# Nanobody design against a Parcubacteria MIP18 family-like domain

The target was a MIP18 family-like domain-containing protein from the Parcubacteria group, possibly just one domain of it. Its site combined helical residues with an exposed loop and offered a largely nonpolar surface with polar edges. All structures and binding effects here were inferred by computation, and none was observed experimentally.

Target sequence: MLQLSDLLSRFKGISNTEKIKKEVAGQEITTIIGVPVTYQQIAISKNTLILKVQPIIKSEVMLKKEELLQKIKNIPGLEHITSIQ

Starting nanobody: QVQLVESGGGLVQPGGSLRLSCAASGFTSSIISYAWFRQAPGKEREGVSWLAVENDYTTYVDSVKDRFTISRHNANNTVYLQMNMLKPEDTAIYYCAAKVLVRSGGRASLYSYWGQGTQVTVSS

Predicted structure:
Amino acid sequence: MLQLSDLLSRFKGISNTEKIKKEVAGQEITTIIGVPVTYQQIAISKNTLILKVQPIIKSEVMLKKEELLQKIKNIPGLEHITSIQ
Amino acid sequence: QVQLVESGGGLVQPGGSLRLSCAASGFTSSIISYAWFRQAPGKEREGVSWLAVENDYTTYVDSVKDRFTISRHNANNTVYLQMNMLKPEDTAIYYCAAKVLVRSGGRASLYSYWGQGTQVTVSS
Repeated sequence: MLQLSDLLSRFKGISNTEKIKKEVAGQEITTIIGVPVTYQQIAISKNTLILKVQPIIKSEVMLKKEELLQKIKNIPGLEHITSIQ
Repeated sequence: QVQLVESGGGLVQPGGSLRLSCAASGFTSSIISYAWFRQAPGKEREGVSWLAVENDYTTYVDSVKDRFTISRHNANNTVYLQMNMLKPEDTAIYYCAAKVLVRSGGRASLYSYWGQGTQVTVSS
């Protein structure tokens, strides 16, 4: 049985892992689109990466969707992403 | 038309600092982001830092994180790159770039504008 301190470390590790995955994804999007995207603008739902960005930026993302998906699938923990919204 | 002009490049010793400036003239309120790129001899041009105008969010490639700071001054449409703890591998031509929203015929698109670049050389 994990001690309370171990459980808290596990929760922090899980939270940091999700934030880190979104930060890496945001950087990949930024390098391709040319507009910075924060981890807070990214949500993951099942196999979909959801972008909370201005409509013009989202339109640009959709134009480059295939390139972006290939980059995102290379991020550890995001191999299952098959769609961007 | 948006015109971007870089300045502030030069020769500096390792560990030194430089501040690059990028003056945007012909400004329109449609600038979406600013960025700094660099191109070292024999290498591809690479992005270094980005700034989103909407929320002033900034990001950096790992190799310059915590050494470089992108910022802007709203009153004069100037973007800066403060470069600290410079290394020989930072030697490159540095370019200022902007992404601009352009509307024509009911369509909207992002268009990129580039400066001519400023040389930064880090050498003993």

Numbering runs sequentially along each chain and follows no antibody scheme. At the start, the binder's CDR1 met target G34 and V35. CDR2 covered target Q27, T30, T31, G34, P36 to T38 and Q54, while CDR3 reached target G34, I56 and E60.

## 1. N55Y/Y57N

In the binder's CDR2, N55 grazed target T38 and Q41, and Y57 lay against target P36, V37 and T38. The variant was predicted to bind far less tightly than the starting design. No reliable pose emerged. Losing the ring at 57 was a plausible cause, though added bulk at 55 could also have mattered.

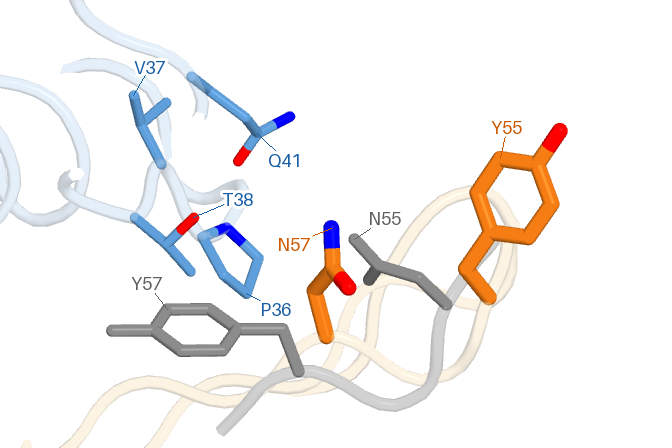
N55Y/Y57N by target P36, V37, T38 and Q41, with old side chains gray, new ones orange and target residues blue. In every panel, a dashed line is a polar contact in that particular model; the description keeps to bonds found in a majority of the models.

## 2. A52V

Binder A52, in CDR2, rested on target P36. With valine there, the binder showed a large loss of predicted affinity. The complex could not be modelled confidently, suggesting too little room for a branched side chain.

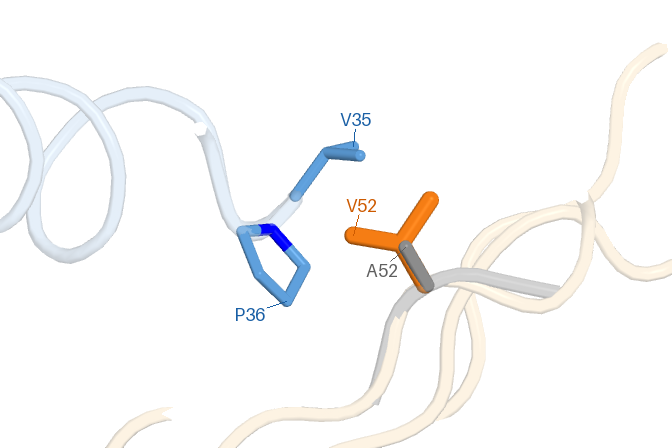
A52V laid onto the earlier pose, beside target V35 and P36.

## 3. L51D/S109A

Binder L51 (CDR2) only brushed target P36, and S109 (CDR3) brushed target I56. Computed binding came out about level with the starting design, which was retained. Both new residues kept those faint contacts, so neither side chain seemed to contribute much.

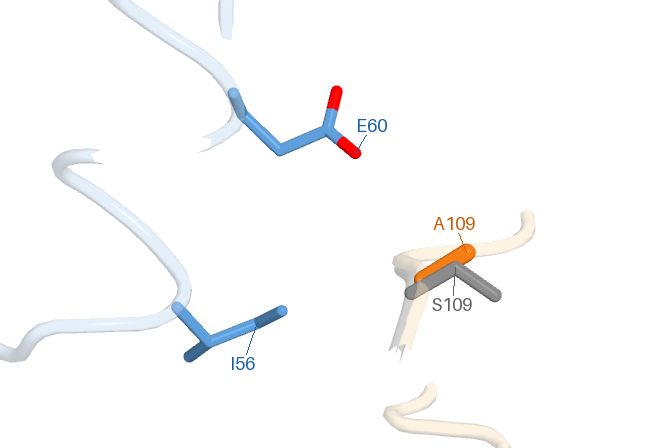
S109A near target I56 and E60.

## 4. Y57R

This replacement removed only the binder's tyrosine over target P36, V37 and T38. The modelled interface was far less stable, and no dependable pose was found. Flexible, charged arginine probably made a poor substitute for a flat ring against proline.

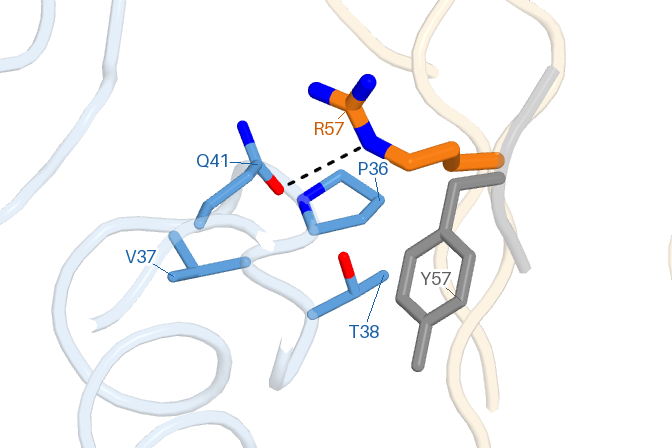
Y57R with target P36, V37, T38 and Q41.

## 5. I32F/A108G

Binder I32 (CDR1) packed against target V35, while A108 (CDR3) skimmed target I56. Predicted binding improved, making this the best design so far.

F32 now sat against target Q54, I56 and I57, while G108 stayed marginal. Binder T59 also gained packing against target Q27, and the backbone of binder L110 formed a hydrogen bond to target E60. An aromatic ring covering the isoleucines was an appealing explanation, but the two replacements were not separated.

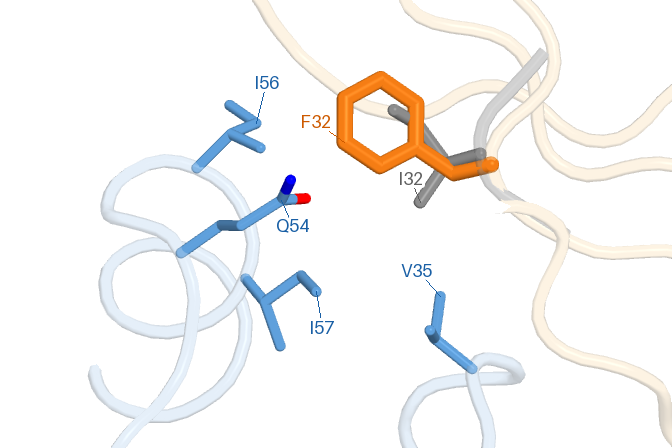
I32F among target V35, Q54, I56 and I57.

## 6. S109G

Binder S109 now lightly touched target I56 and E60. The S109G variant was expected to bind more tightly than the best design so far, and it was carried forward. The contacts were unchanged and did not explain the gain, although glycine may have let CDR3 settle more comfortably.

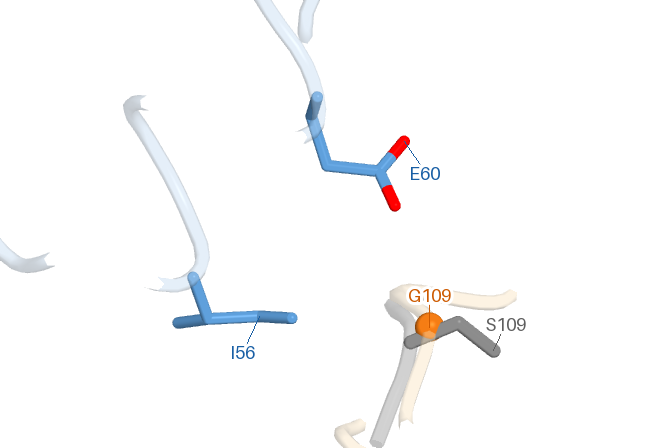
S109G beside target I56 and E60.

## 7. E54G/G108S

Binder E54 (CDR2) leaned on target Q54, and G108 grazed target I56. The binder carrying both replacements lost predicted affinity. G54 made no lasting contact, binder F32 also lost target Q54, and S108 remained peripheral. Weaker packing around that glutamine was the likelier cause.

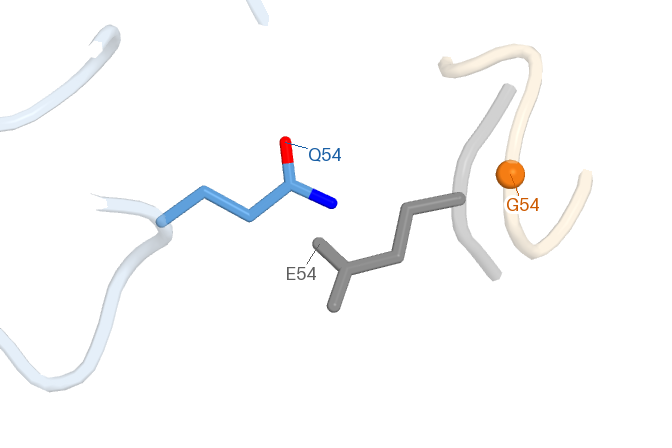
E54G next to target Q54.

## 8. N55I/K99R

Binder N55 brushed target Q41, while K99 in CDR3 lay across target G34 and V35. Computed binding fell far below the best design so far. Without a trustworthy pose, the loss could not be assigned to either replacement.

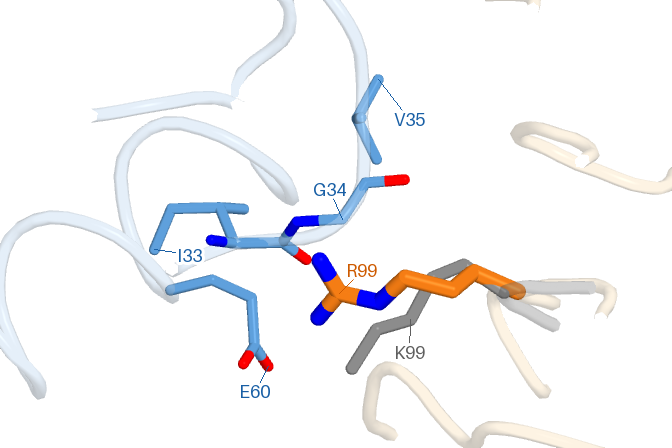
K99R laid onto the earlier pose, with target I33, G34, V35 and E60.

## 9. K99R/G108S

Here the binder's lysine over target G34 and V35 was replaced along with the glycine skimming target I56. The predicted interface was much less stable.

R99 formed a salt bridge with target E60 but left G34 and V35. The pose shifted, S108 had no steady contact, and binder E54 lost target Q54. The new charge pair apparently did not make up for the lost packing.

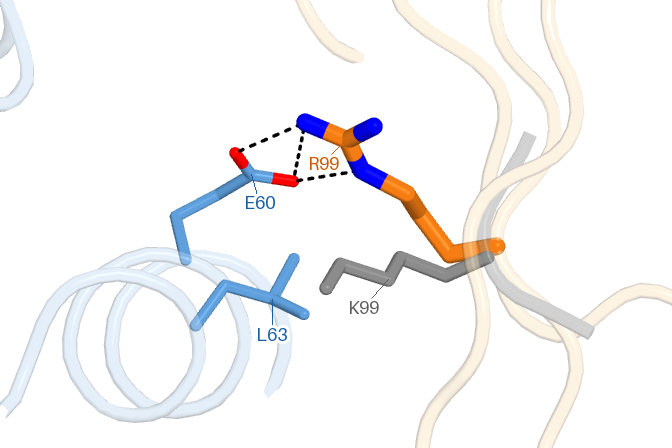
K99R near target E60 and L63, with the old binder laid onto the new pose.

## 10. A52F

The binder's small alanine against target P36 became phenylalanine. Predicted binding deteriorated sharply, with no credible pose. Together with the valine result, this pointed to a tight size limit at position 52.

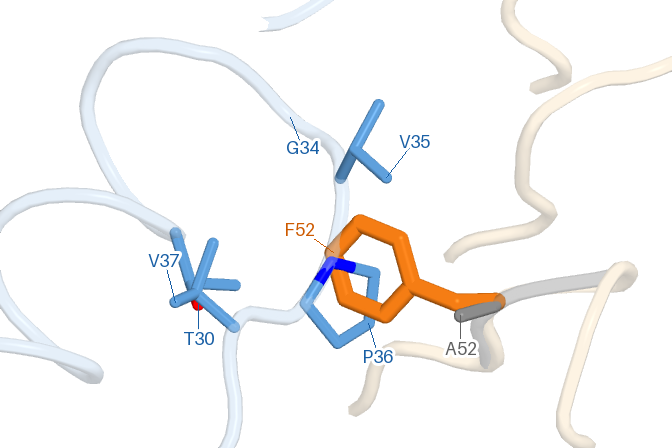
A52F laid onto the earlier pose, among target T30, G34, V35, P36 and V37.

## 11. E54G/K99R

Binder E54 had packed against target Q54, and K99 against target G34 and V35. This variant was predicted to bind less tightly than the best design so far.

R99 kept the lysine's packing, bridged to target E60 and hydrogen-bonded to the backbone of target I33, while G54 lost contact. Extra polar bonds therefore did not guarantee a better prediction. Giving up target Q54 may have outweighed them.

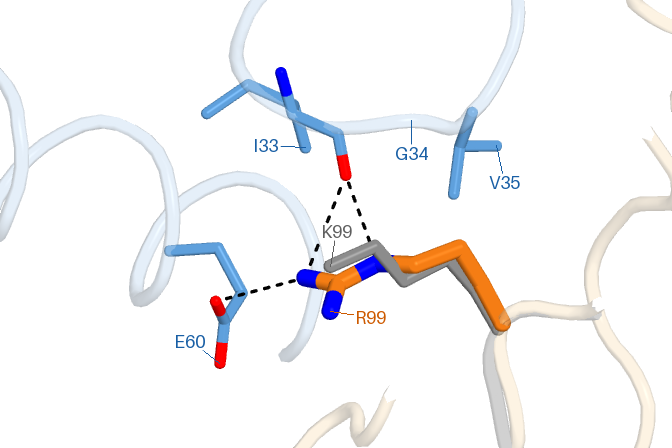
K99R with target I33, G34, V35 and E60.

## 12. G105S/G108S

In the binder's CDR3, G105 had no steady target contact and G108 only grazed target I56. The pair brought a gain in predicted affinity and became the best design so far.

S105 stayed clear of the target, and S108 brushed target I56 and E60, too little to explain the gain. The serines may have restrained the loop. The result also suggested that G108S was not the main problem in variants 7 and 9.

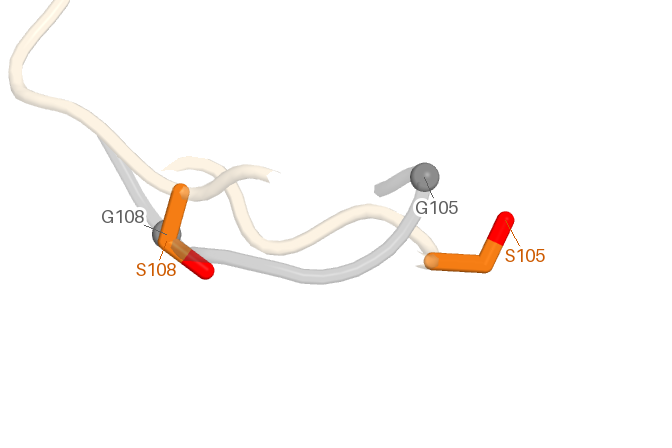
G105S/G108S, with no target residue close enough to be drawn.

## 13. F32L

Binder F32 packed against target Q54, I56 and I57. With leucine, computed binding fell below the best design so far. L32 made only glancing contact with those residues and target V35. This single replacement supported a role for the ring, since a smaller hydrophobic side chain seemed unable to fill the space.

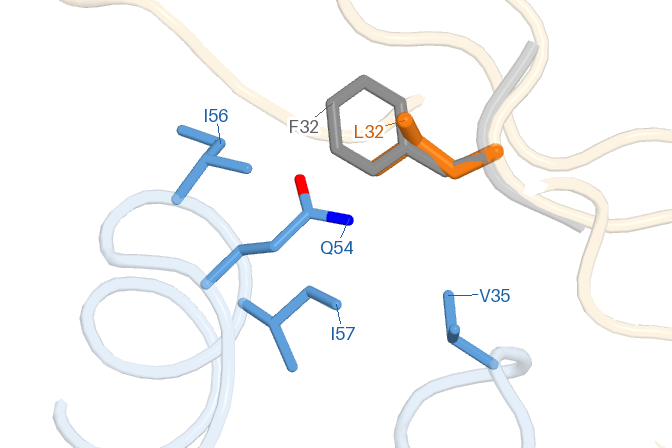
F32L among target V35, Q54, I56 and I57.

## 14. F32H/L110R

Binder F32 covered target Q54, I56 and I57. L110 in CDR3 packed against target I56 and E60, with a backbone hydrogen bond to the latter. The modelled interface was far less stable.

The pose moved, leaving H32 on target I56 alone and R110 skimming target I32, I33, G34 and K64. Binder W50 lost target G34, and binder K99 lost target G34 and V35. Making both neighbors of target I56 more polar probably undermined the hydrophobic contact.

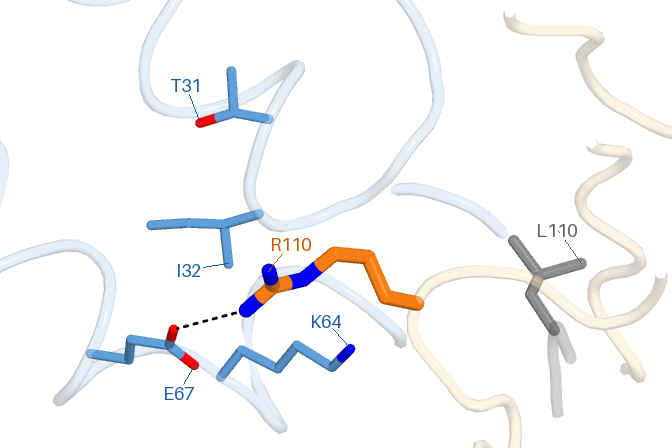
L110R near target T31, I32, K64 and E67, with the old binder laid onto the new pose.

## 15. L51K/Y57Q

Binder L51 grazed target P36, and Y57 spanned target P36, V37 and T38. Predicted binding deteriorated greatly. K51 remained marginal, while Q57 held only target T38. Binder F32 also lost target Q54, and binder K99 lost target V35. Given variant 4, the missing tyrosine was the stronger suspect.

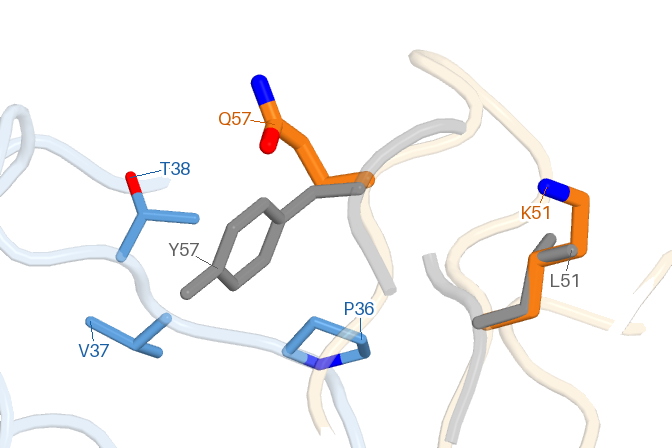
L51K/Y57Q beside target P36, V37 and T38.

## 16. Y57R

Arginine again replaced the binder's tyrosine on target P36, V37 and T38, now in the updated background. The variant was expected to bind far less tightly than the best design so far.

R57 packed against target T38 and hydrogen-bonded to target Q40, and binder T59 picked up target P36. These contacts apparently could not replace the ring's coverage of the loop.

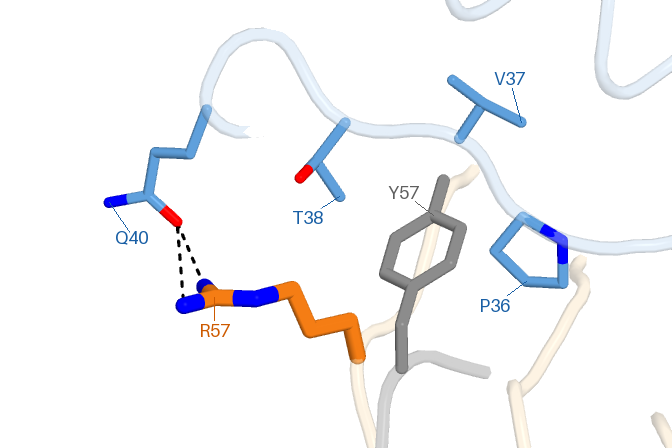
Y57R with target P36, V37, T38 and Q40.

## 17. S33R/N55R

Binder S33 (CDR1) hydrogen-bonded to the backbone of target G34 and packed against target V35, while N55 brushed target T38 and Q41. The variant showed a large loss of predicted affinity and gave no reliable pose. Arginine may have been too long for the serine's close fit, though position 55 could have contributed.

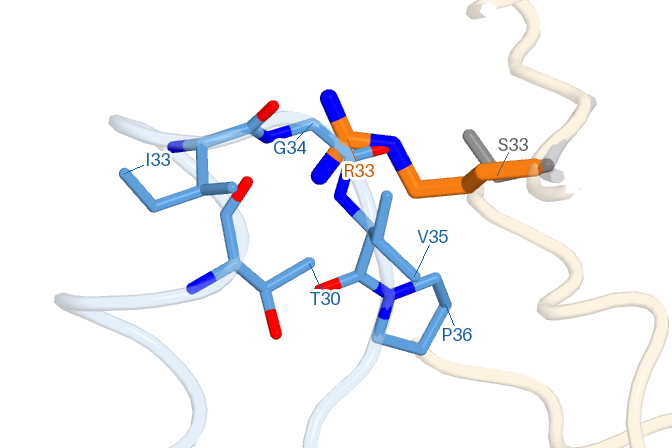
S33R laid onto the earlier pose, by target T30, I33, G34, V35 and P36.

## 18. S33Y/K99F

Binder S33 and K99 both contacted target G34 and V35, the serine through a hydrogen bond as well as packing. Computed binding fell far short of the best design so far, and no confident pose was found. Two aromatic rings probably crowded this stretch of the target's loop.

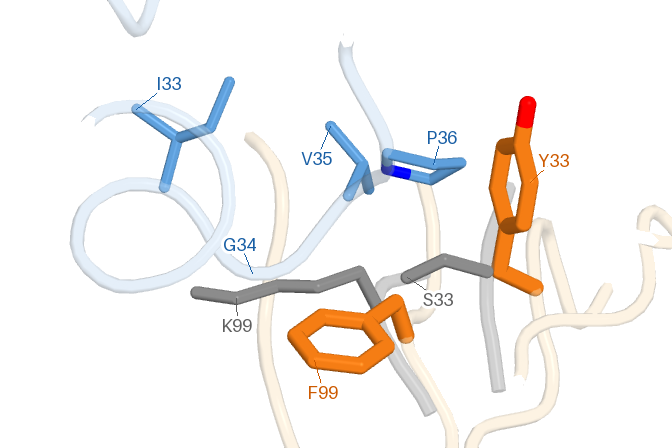
S33Y/K99F beside target I33, G34, V35 and P36.

## What this target wants from a binder

The best design overall was variant 12, which differed from the start by I32F/G105S/A108S/S109G. It was predicted to bind far better than the starting nanobody, with a confidently modelled interface.

Final sequence: QVQLVESGGGLVQPGGSLRLSCAASGFTSSIFSYAWFRQAPGKEREGVSWLAVENDYTTYVDSVKDRFTISRHNANNTVYLQMNMLKPEDTAIYYCAAKVLVRSSGRSGLYSYWGQGTQVTVSS

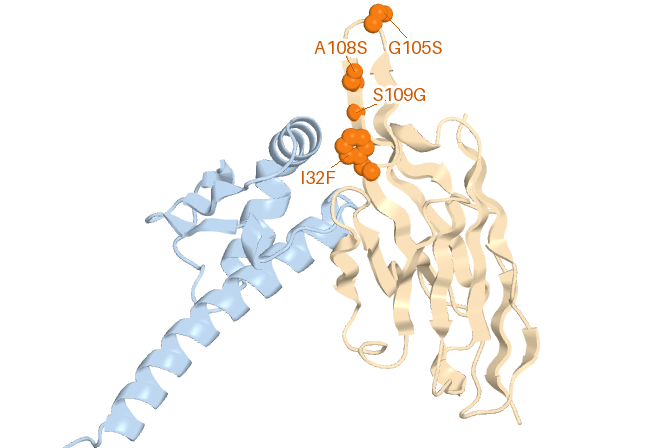
The final complex, with the target pale blue, the binder pale orange and side chains that differ from the start as orange spheres.

The predictions favored a close fit around the target's G34 to T38 loop: tyrosine at binder position 57, a small alanine at 52, serine at 33 for the backbone hydrogen bond, and lysine at 99. Around target Q54, I56, I57 and E60, they favored phenylalanine at binder position 32, glutamate at 54 and leucine at 110. The case for S33, E54, K99 and L110 rested on paired replacements only. Binder W50, T59 and L101 also carried the interface but were never varied.

At the edge of the binder's CDR3, the predictions favored glycine at 109 and the serine pair at 105 and 108, for reasons the contacts left open. They argued against enlarging binder residue 52, shrinking 32, or giving up the ring at 57, even for a new hydrogen bond. Arginine at 99 could reach target E60, but every variant carrying it was predicted to bind less tightly.